A nanobody against an ArsR family regulator

The starting design was a 119-residue nanobody with no reliably predicted way of sitting on its target, an ArsR family transcriptional regulator from Balneolales (the sequence may be a single domain). All structures and binding effects here were computed, and none was measured. Residues are numbered sequentially along each chain, without an antibody numbering scheme.

Target sequence: MAITKAKLFDTSRKRSAELMKALGHPARIAIIELLAERNTCICGDITEELPLAQSTVSQHLKALKNAGIIKGEVDGVRTCYCLNSDGIVELNDLLTPLVKNLKTATQEQCC

Starting binder: QVKLQESGGGLVQPGGSLRLSCASSVPLRSILEIGWYRQAPGKQRELVAGIIIGGETTYADSVKGRFTISRDDAKNTVFLQMNSLTTEDTAVYYCNALRLDGGFIGGYWGQGTQVTVSS

Predicted starting complex, target first:
């Protein structure tokens, strides 16, 4: 079944909104900046995860994972969260053109 | 190696206030989250308040409006201001830090500080 042009644009808007919602928190921005700056993952031990499981950081990691911005990988008894290249490519593909178009469409006067 | 030193516990009357401190041997910017936990006799350790990278704070329902967590990056210290204390707040209070070190989260606990609320 072919997807209409209207449905494709609707899907793209919904996905862009989902990504923006996931990134729309200062803690989540700080987390992904840390991952990018250190070029690393965030890994945790299951047996030491009790504070992490109750922690706000783990909630933010889950939100980022559910949106596909980071991915979870198991390393023995540890879960590692890393920037997800597919998710970052998707973020770039959806949001870079949007921002570019908004920049070119700005008005010096509203009237 | 992260070392955490709690202080500020003690005996206080109901309705009173205490301010707990958690001094860190490392810069707070290297820590993903610092949480205050407490453990009353015969009870499991529970999260009381947390402050994460980026500045967001969280509170257990039992302490909302009475407790305030804050951080002072210059002093490498996290504080828990406890107001309107009741006997139900009697516990050993522990600071926990979740630090990213070489790609791994390490969890570090302080020794605990006793808070006793009684008349």
């Amino acid at each position: 079944m072919a997807i209409t042009k209207a449905k494709l644009f609707d899907t793209s808007r919904k996905r862009s909104a989902e990504l923006m919602k996931a990134l729309g928190h200062p803690a989540r921005i700080a987390i992904i900046e840390l991952l990018a700056e250190r070029n690393t993952c965030i890994c945790g031990d299951i047996t030491e995860e009790l504070p992490l499981a109750q922690s706000t950081v783990s909630q933010h990691l889950k939100a980022l994972k559910n949106a596909g911005i980071i991915k979870g990988e198991v390393d023995g008894v540890r879960t590692c969260y890393c920037l997800n290249s597919d998710g970052i490519v998707e973020l770039n593909d959806l949001l870079t053109p949007l921002v570019k178009n908004l920049k070119t469409a700005t008005q010096e006067q509203c009237c | 190696q992260v070392k955490l030193q709690e202080s500020g516990g003690g005996l206080v009357q109901p309705g009173g206030s205490l301010r707990l401190s958690c001094a860190s041997s490392v810069p707070l910017r290297s820590i993903l989250e610092i949480g205050w936990y407490r453990q009353a006799p015969g009870k499991q350790r529970e999260l009381v308040a947390g402050i994460i990278i980026g500045g967001e704070t969280t509170y257990a329902d039992s302490v909302k409006g009475r407790f305030t967590i804050s951080r002072d990056d210059a002093k490498n210290t996290v504080f828990l201001q406890m107001n309107s204390l009741t006997t139900e707040d009697t516990a050993v209070y522990y600071c926990n830090a979740l630090r990213l070190d070489g790609g791994f989260i390490g969890g570090y606990w302080g020794q605990g500080t006793q808070v006793t609320v009684s008349s």

The first design made the CDR2 swaps E56F/T58V, at positions with no assignable contacts. Carrying them, the binder formed a weaker predicted interaction than the starting design, which remained the running best. There was still no dependable pose, so contacts could not explain the drop.

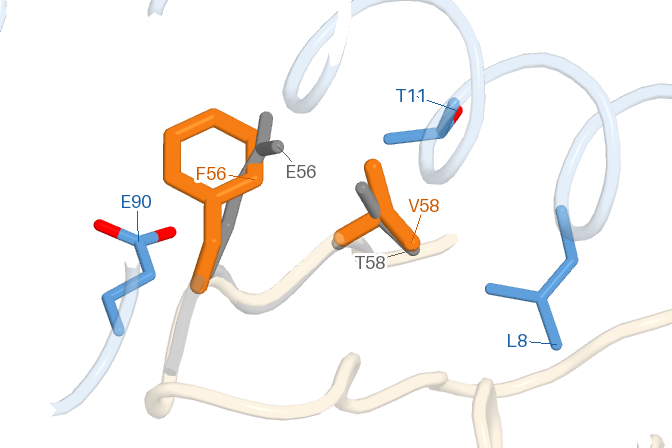
E56F/T58V near target L8, T11 and E90, with the old binder laid onto the new pose, old side chains gray, new ones orange and target residues blue. The close-ups each come from a single predicted structure, whose polar contacts are dashed; the text counts only contacts that most of the models share.

The next design combined I52V in CDR2 with G103A/I105V in CDR3, again where no contacts were defined. These swaps left the nanobody a stronger predicted binder and were carried forward. A definite pose appeared, with binder V52 against target V57 and binder V105 against target L52. The backbones of binder A103 and V105 hydrogen-bonded to the backbone of target C43, which lies in a strand. CDR3 thus seemed to pair with the strand's edge, an arrangement that alanine, being less flexible than glycine, may have steadied. No single swap could be credited.

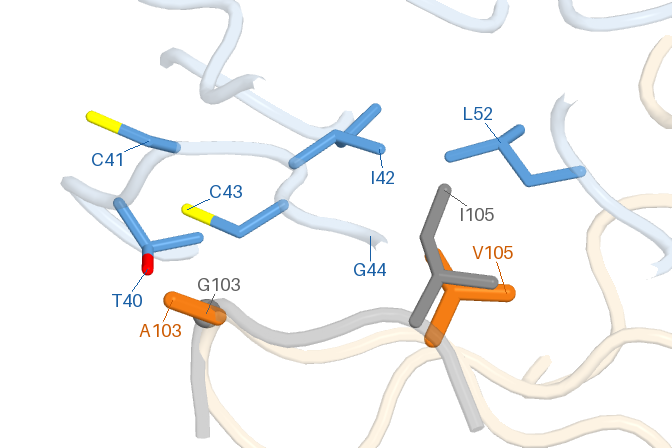
I105V and G103A beside target T40 through G44 and L52.

E33D/T58S/L98V shortened a side chain in each CDR. Binder E33 had rested on target S55 and T56, hydrogen-bonding to T56 and to the backbones of T56 and V57. Binder T58 had grazed target T56, and binder L98 had leaned on target P51. Within the binder, the change greatly decreased predicted affinity, and the pose became uncertain. Aspartate keeps the charge but may not reach the backbone groups that glutamate did, though the other swaps could also have contributed.

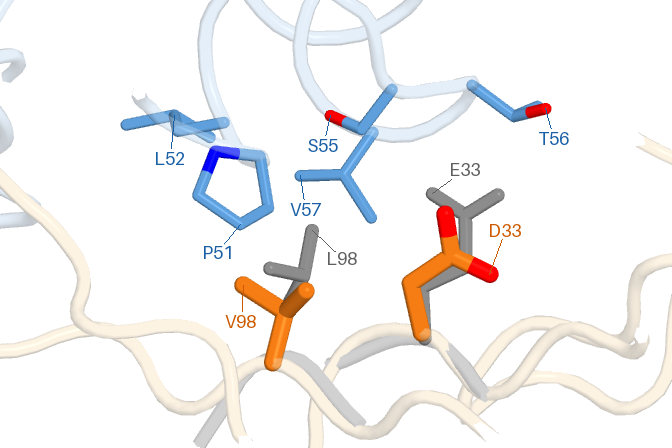
E33D and L98V laid onto the earlier pose, with target P51, L52, S55, T56 and V57.

In I53L/G54S/L98Y/A103P, the binder's I53 had touched target A30, its G54 had skimmed target P26, A27 and A30, its L98 had met target P51, and its A103 had bonded to target C43. Carrying these swaps, the binder formed a far weaker modelled interaction than the running best and had no settled pose. Proline is a plausible suspect, since it lacks an amide hydrogen and pairs poorly with a strand, but it was not isolated.

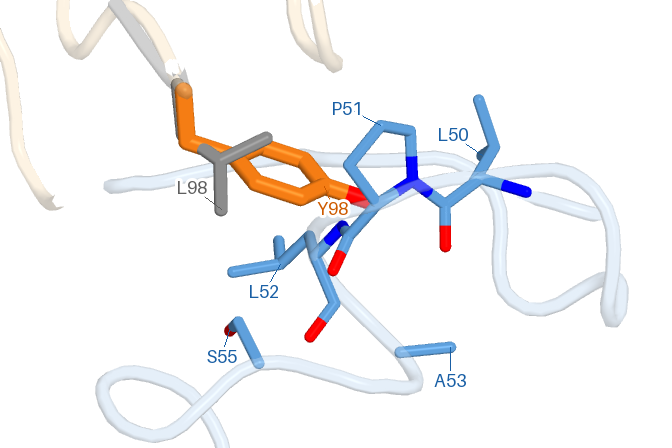
L98Y laid onto the earlier pose, with target L50 through A53 and S55.

Next came L32V/G54M/L100W/A103W. Binder L32 had lain against target I42 and V57, and binder L100 against target L34 and I42, with its backbone bonded to target R38. The binder's G54 had sat near target A27 and its A103 along target C43. The swaps left the nanobody a much weaker predicted binder, with no clear placement. The methionine and tryptophans may have crowded a close-fitting surface, while valine may have withdrawn from the hydrophobic patch.

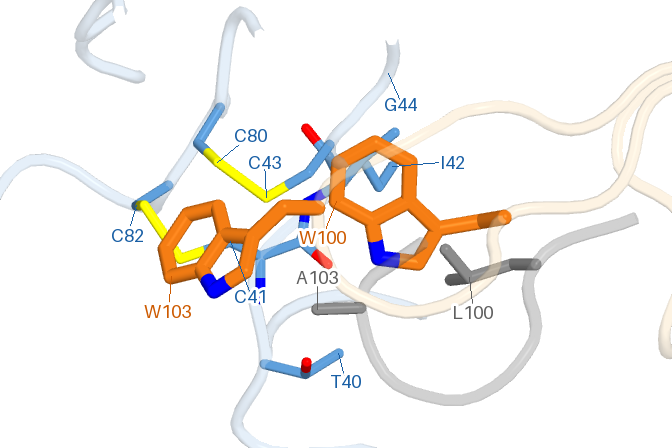
L100W and A103W laid onto the earlier pose, with target T40 through G44, C80 and C82.

R29S/S30R/L32A/G102K mostly altered CDR1. Binder R29 and S30 had brushed target R38, binder L32 had covered target I42 and V57, and binder G102 had just reached target T40 and C41. The change sharply decreased computed affinity, and no reliable pose remained. Cutting leucine to alanine probably removed useful packing, although the rearranged positive charges near target R38 could also have mattered.

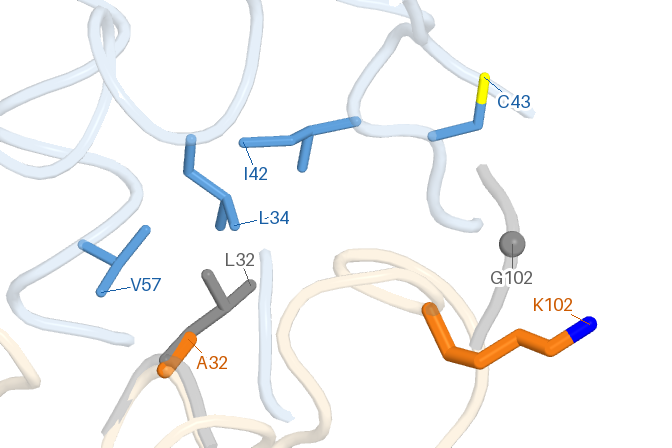
L32A and G102K laid onto the earlier pose, with target L34, I42, C43 and V57.

V52L/V105L enlarged the binder valines that had touched target V57 and L52, respectively, the second also bonding to the target C43 backbone. Carrying the leucines, the binder formed a weaker predicted interaction than the running best, and its placement was unresolved. Both swaps preserved hydrophobicity, so size or branching at one or both sites was the likely issue.

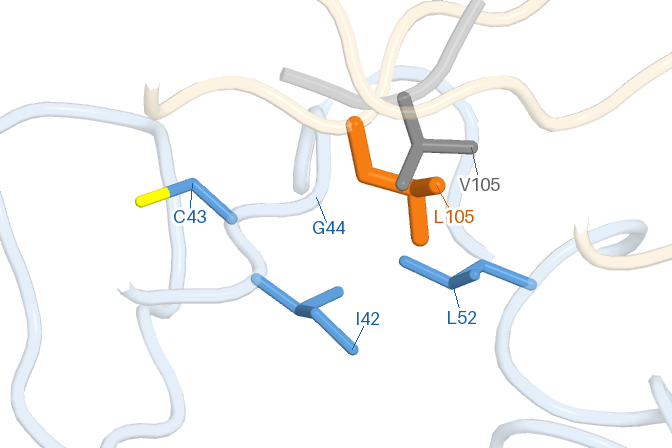
V105L with target I42, C43, G44 and L52.

The design S30K/E33D/L98I/F104R replaced binder F104, which had lain across target C43 and R78. It also changed the binder's S30 beside target R38, its E33 bonded to target T56 and V57, and its L98 on target P51. The swaps left the nanobody a far weaker binder in the prediction, without a trustworthy pose. An arginine facing target R78 might be repelled, and the aspartate might again have fallen short, but these effects could not be separated.

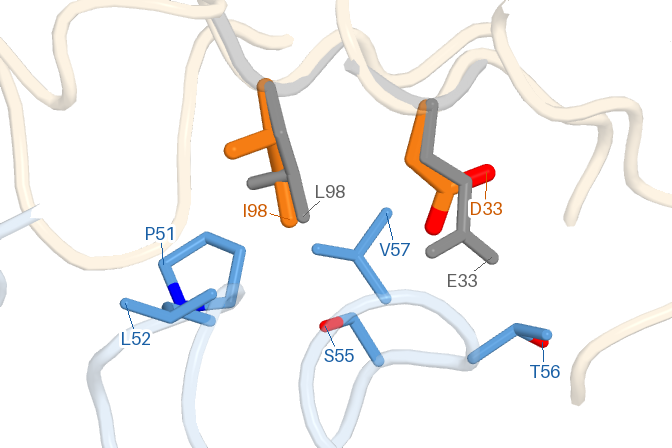
E33D and L98I laid onto the earlier pose, with target P51, L52, S55, T56 and V57.

R29K/G54F changed lightly engaged residues, binder R29 near target R38 and binder G54 near target P26, A27 and A30. Within the binder, this greatly decreased expected affinity, and the pose was no longer defined. Lysine kept the charge, so suspicion fell more on phenylalanine. A glycine that only skims a helix may be sitting where there is no room for a side chain.

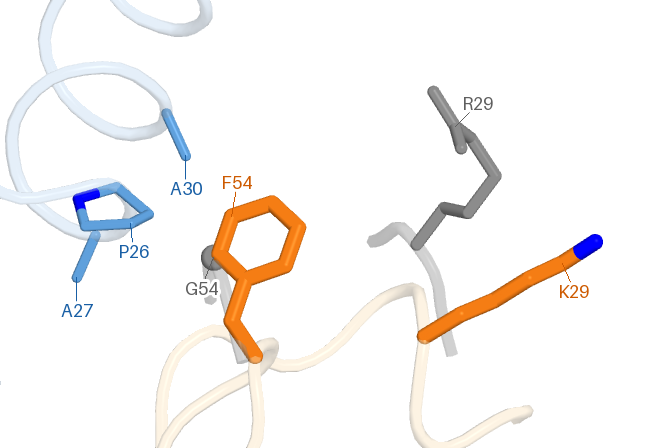
G54F and R29K, with target P26, A27 and A30.

N96S/G102R lay within CDR3, where binder N96 had grazed target P51 and binder G102 had grazed target T40 and C41. Carrying this pair, the binder formed a far stronger predicted interaction and became the running best. Binder S96 lightly touched target L50, the binder R102 backbone hydrogen-bonded to target T40, and binder V105 added packing against target C43. The arginine showed no salt bridge, so the gain may have come from better seating of CDR3 along the strand, through either swap or both.

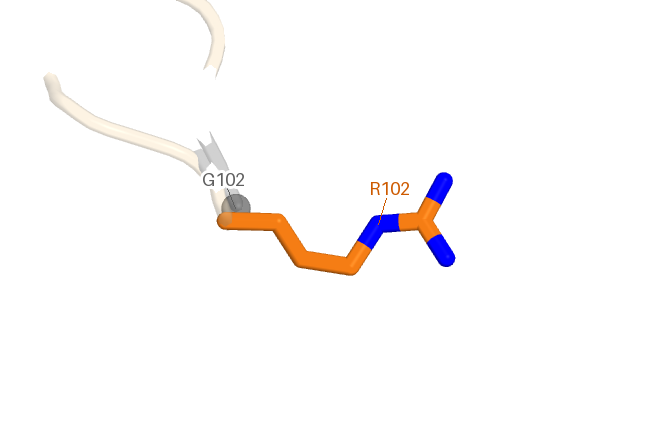
G102R, with no target residue close enough to be drawn.

On that background came I53Y/T58N/F104M. Binder I53 had rested on target A30 and L34, binder T58 had brushed target T56, and binder F104 had covered target C43 and R78. The swaps left the nanobody a much weaker modelled binder. With no firm pose, the damage could not be apportioned between the CDR2 changes and the loss of the CDR3 ring.

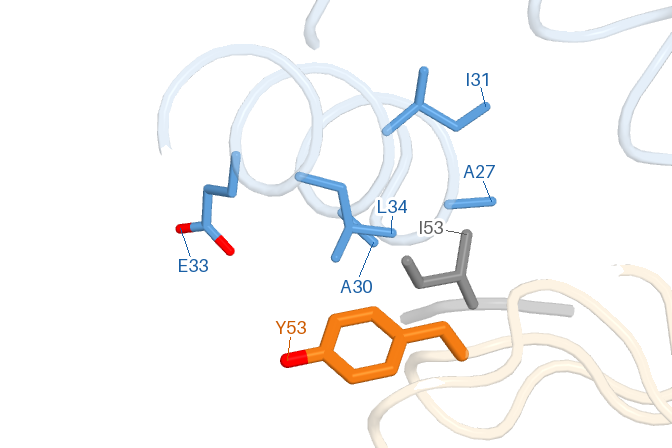
I53Y with target A27, A30, I31, E33 and L34.

I53Y/T58N changed the same CDR2 residues, which had faced target A30, L34 and T56, while retaining binder F104. This change also greatly decreased predicted affinity and gave no dependable pose. The CDR2 pair was therefore enough to do the harm in this background, perhaps because the binder as it stood could not accommodate the new side chains.

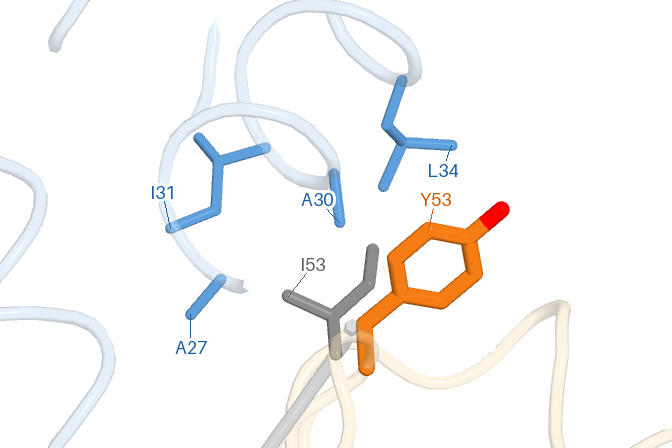
I53Y with target A27, A30, I31 and L34.

S30N/G54L/L98D altered the binder's S30 near target R38, its G54 by the target helix around A27, and its L98, which by now lay against target L50 and L52. Carrying these swaps, the binder formed a far weaker computed interaction than the running best and could not be placed reliably. Burying a carboxylate among leucines is costly, and leucine in place of the glycine may have added crowding.

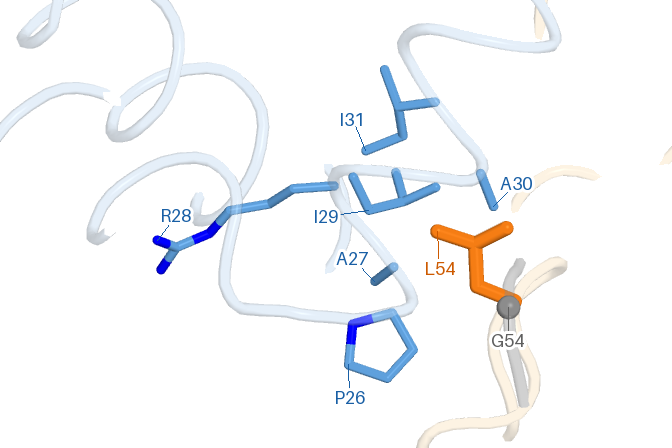
G54L laid onto the earlier pose, with target P26 through I31.

In S30T/F104M, binder S30 had made a glancing contact with target R38, and binder F104 had pressed on target C43 and R78. The pair left the nanobody a much weaker predicted binder, although it retained a pose. Binder T30 still grazed target R38, whereas binder M104 kept target R78 but lost C43, and binder V105 came away from target L52. Those losses suggested that the flat ring helped seat CDR3 in a way flexible methionine did not, though the threonine was not excluded as a cause.

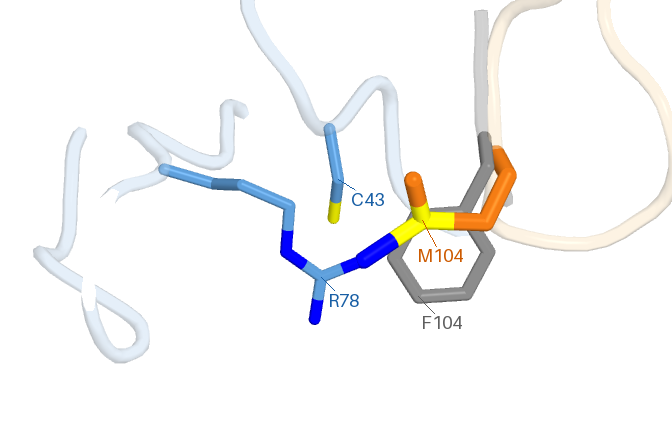
F104M with target C43 and R78.

The next design was L28V/I53Y/T58N/G106I. Binder L28 in CDR1 and G106 in CDR3 had made no consistent target contact, while binder I53 had touched target A30 and L34 and binder T58 had skimmed target T56. Within the binder, the change increased predicted affinity, and all four swaps were carried forward. Binder Y53 kept the packing on target A30 and L34, binder N58 both hydrogen-bonded to and lay against target T56, and binder I106 just reached target E48. Elsewhere, the binder's framework Y37 met target L50, and its E56 settled against target P26 and A27. Since I53Y/T58N alone had been strongly unfavorable, L28V, G106I or both made the difference. Their own contacts hardly explained it, so they may have acted through loop shape.

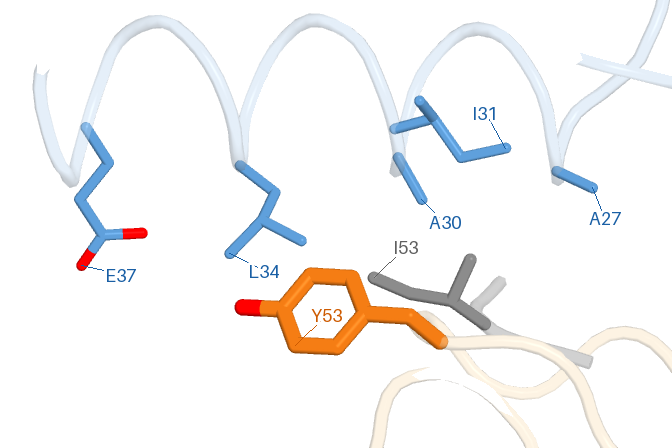
I53Y with target A27, A30, I31, L34 and E37.

Y53I/R102G/V105L followed. Binder Y53 had covered target A30 and L34, the binder R102 backbone had bonded to target T40, and binder V105 had touched target C43 and L52 while pairing with the C43 backbone. Carrying these swaps, the binder formed a far weaker predicted interaction than the running best. Binder I53 reached only target A30, and binder G102 lost the bond to target T40, merely brushing R38. Binder L105 kept its backbone bond but now lay against target I42 and L52. The binder's L32 shifted from target I42 to L34, its Y37 gained target P51, and its E56 traded target P26 and A27 for a hydrogen bond to H25. The longer leucine may have displaced binder L32, but the reversions could equally have caused the loss.

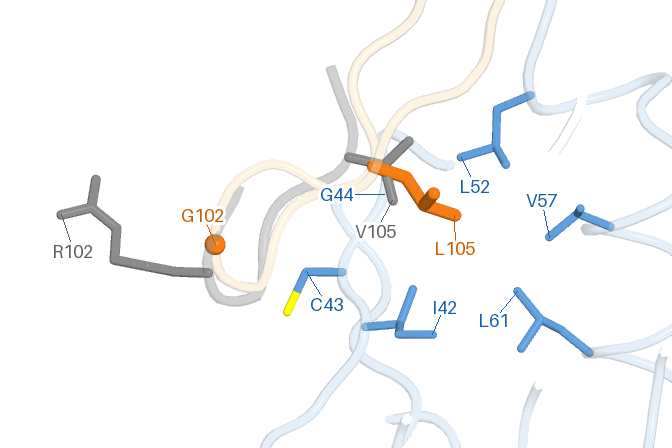
V105L and R102G, with target I42, C43, G44, L52, V57 and L61.

The best design overall carried L28V/I52V/I53Y/T58N/N96S/G102R/G103A/I105V/G106I. It had a confidently modelled interface and was predicted to bind far better than the start.

Final binder: QVKLQESGGGLVQPGGSLRLSCASSVPVRSILEIGWYRQAPGKQRELVAGIVYGGETNYADSVKGRFTISRDDAKNTVFLQMNSLTTEDTAVYYCSALRLDRAFVIGYWGQGTQVTVSS

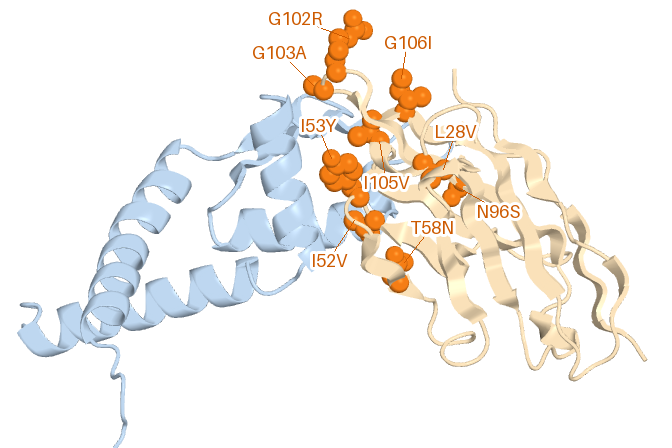
The whole final complex, with the target pale blue, the binder pale orange and side chains that differ from the start as orange spheres.

The predictions favor a binder whose CDR3 runs along the target strand, with backbone bonds from binder A103 and V105 to target C43 and from binder R102 to target T40. In that stretch they prefer a small residue at 103, phenylalanine at 104 against target C43 and R78, and compact valine at 105. Around it, they favor binder leucines 32 and 100 on target I42, binder L32 and V52 on target V57, and binder L98 with framework Y37 and W109 on target L50. The polar anchor is binder E33, long enough to reach the backbone of target T56 and V57. Binder N58 on target T56 and binder Y53 on target A30 and L34 were favored only in company with L28V/G106I.

The designs the predictions disfavored added a side chain at binder position 54, shortened binder L32 or E33, replaced binder L98 or F104, put proline or tryptophan at 103, or put leucine at 105. Each of those swaps came with others, so they are cautions rather than isolated effects.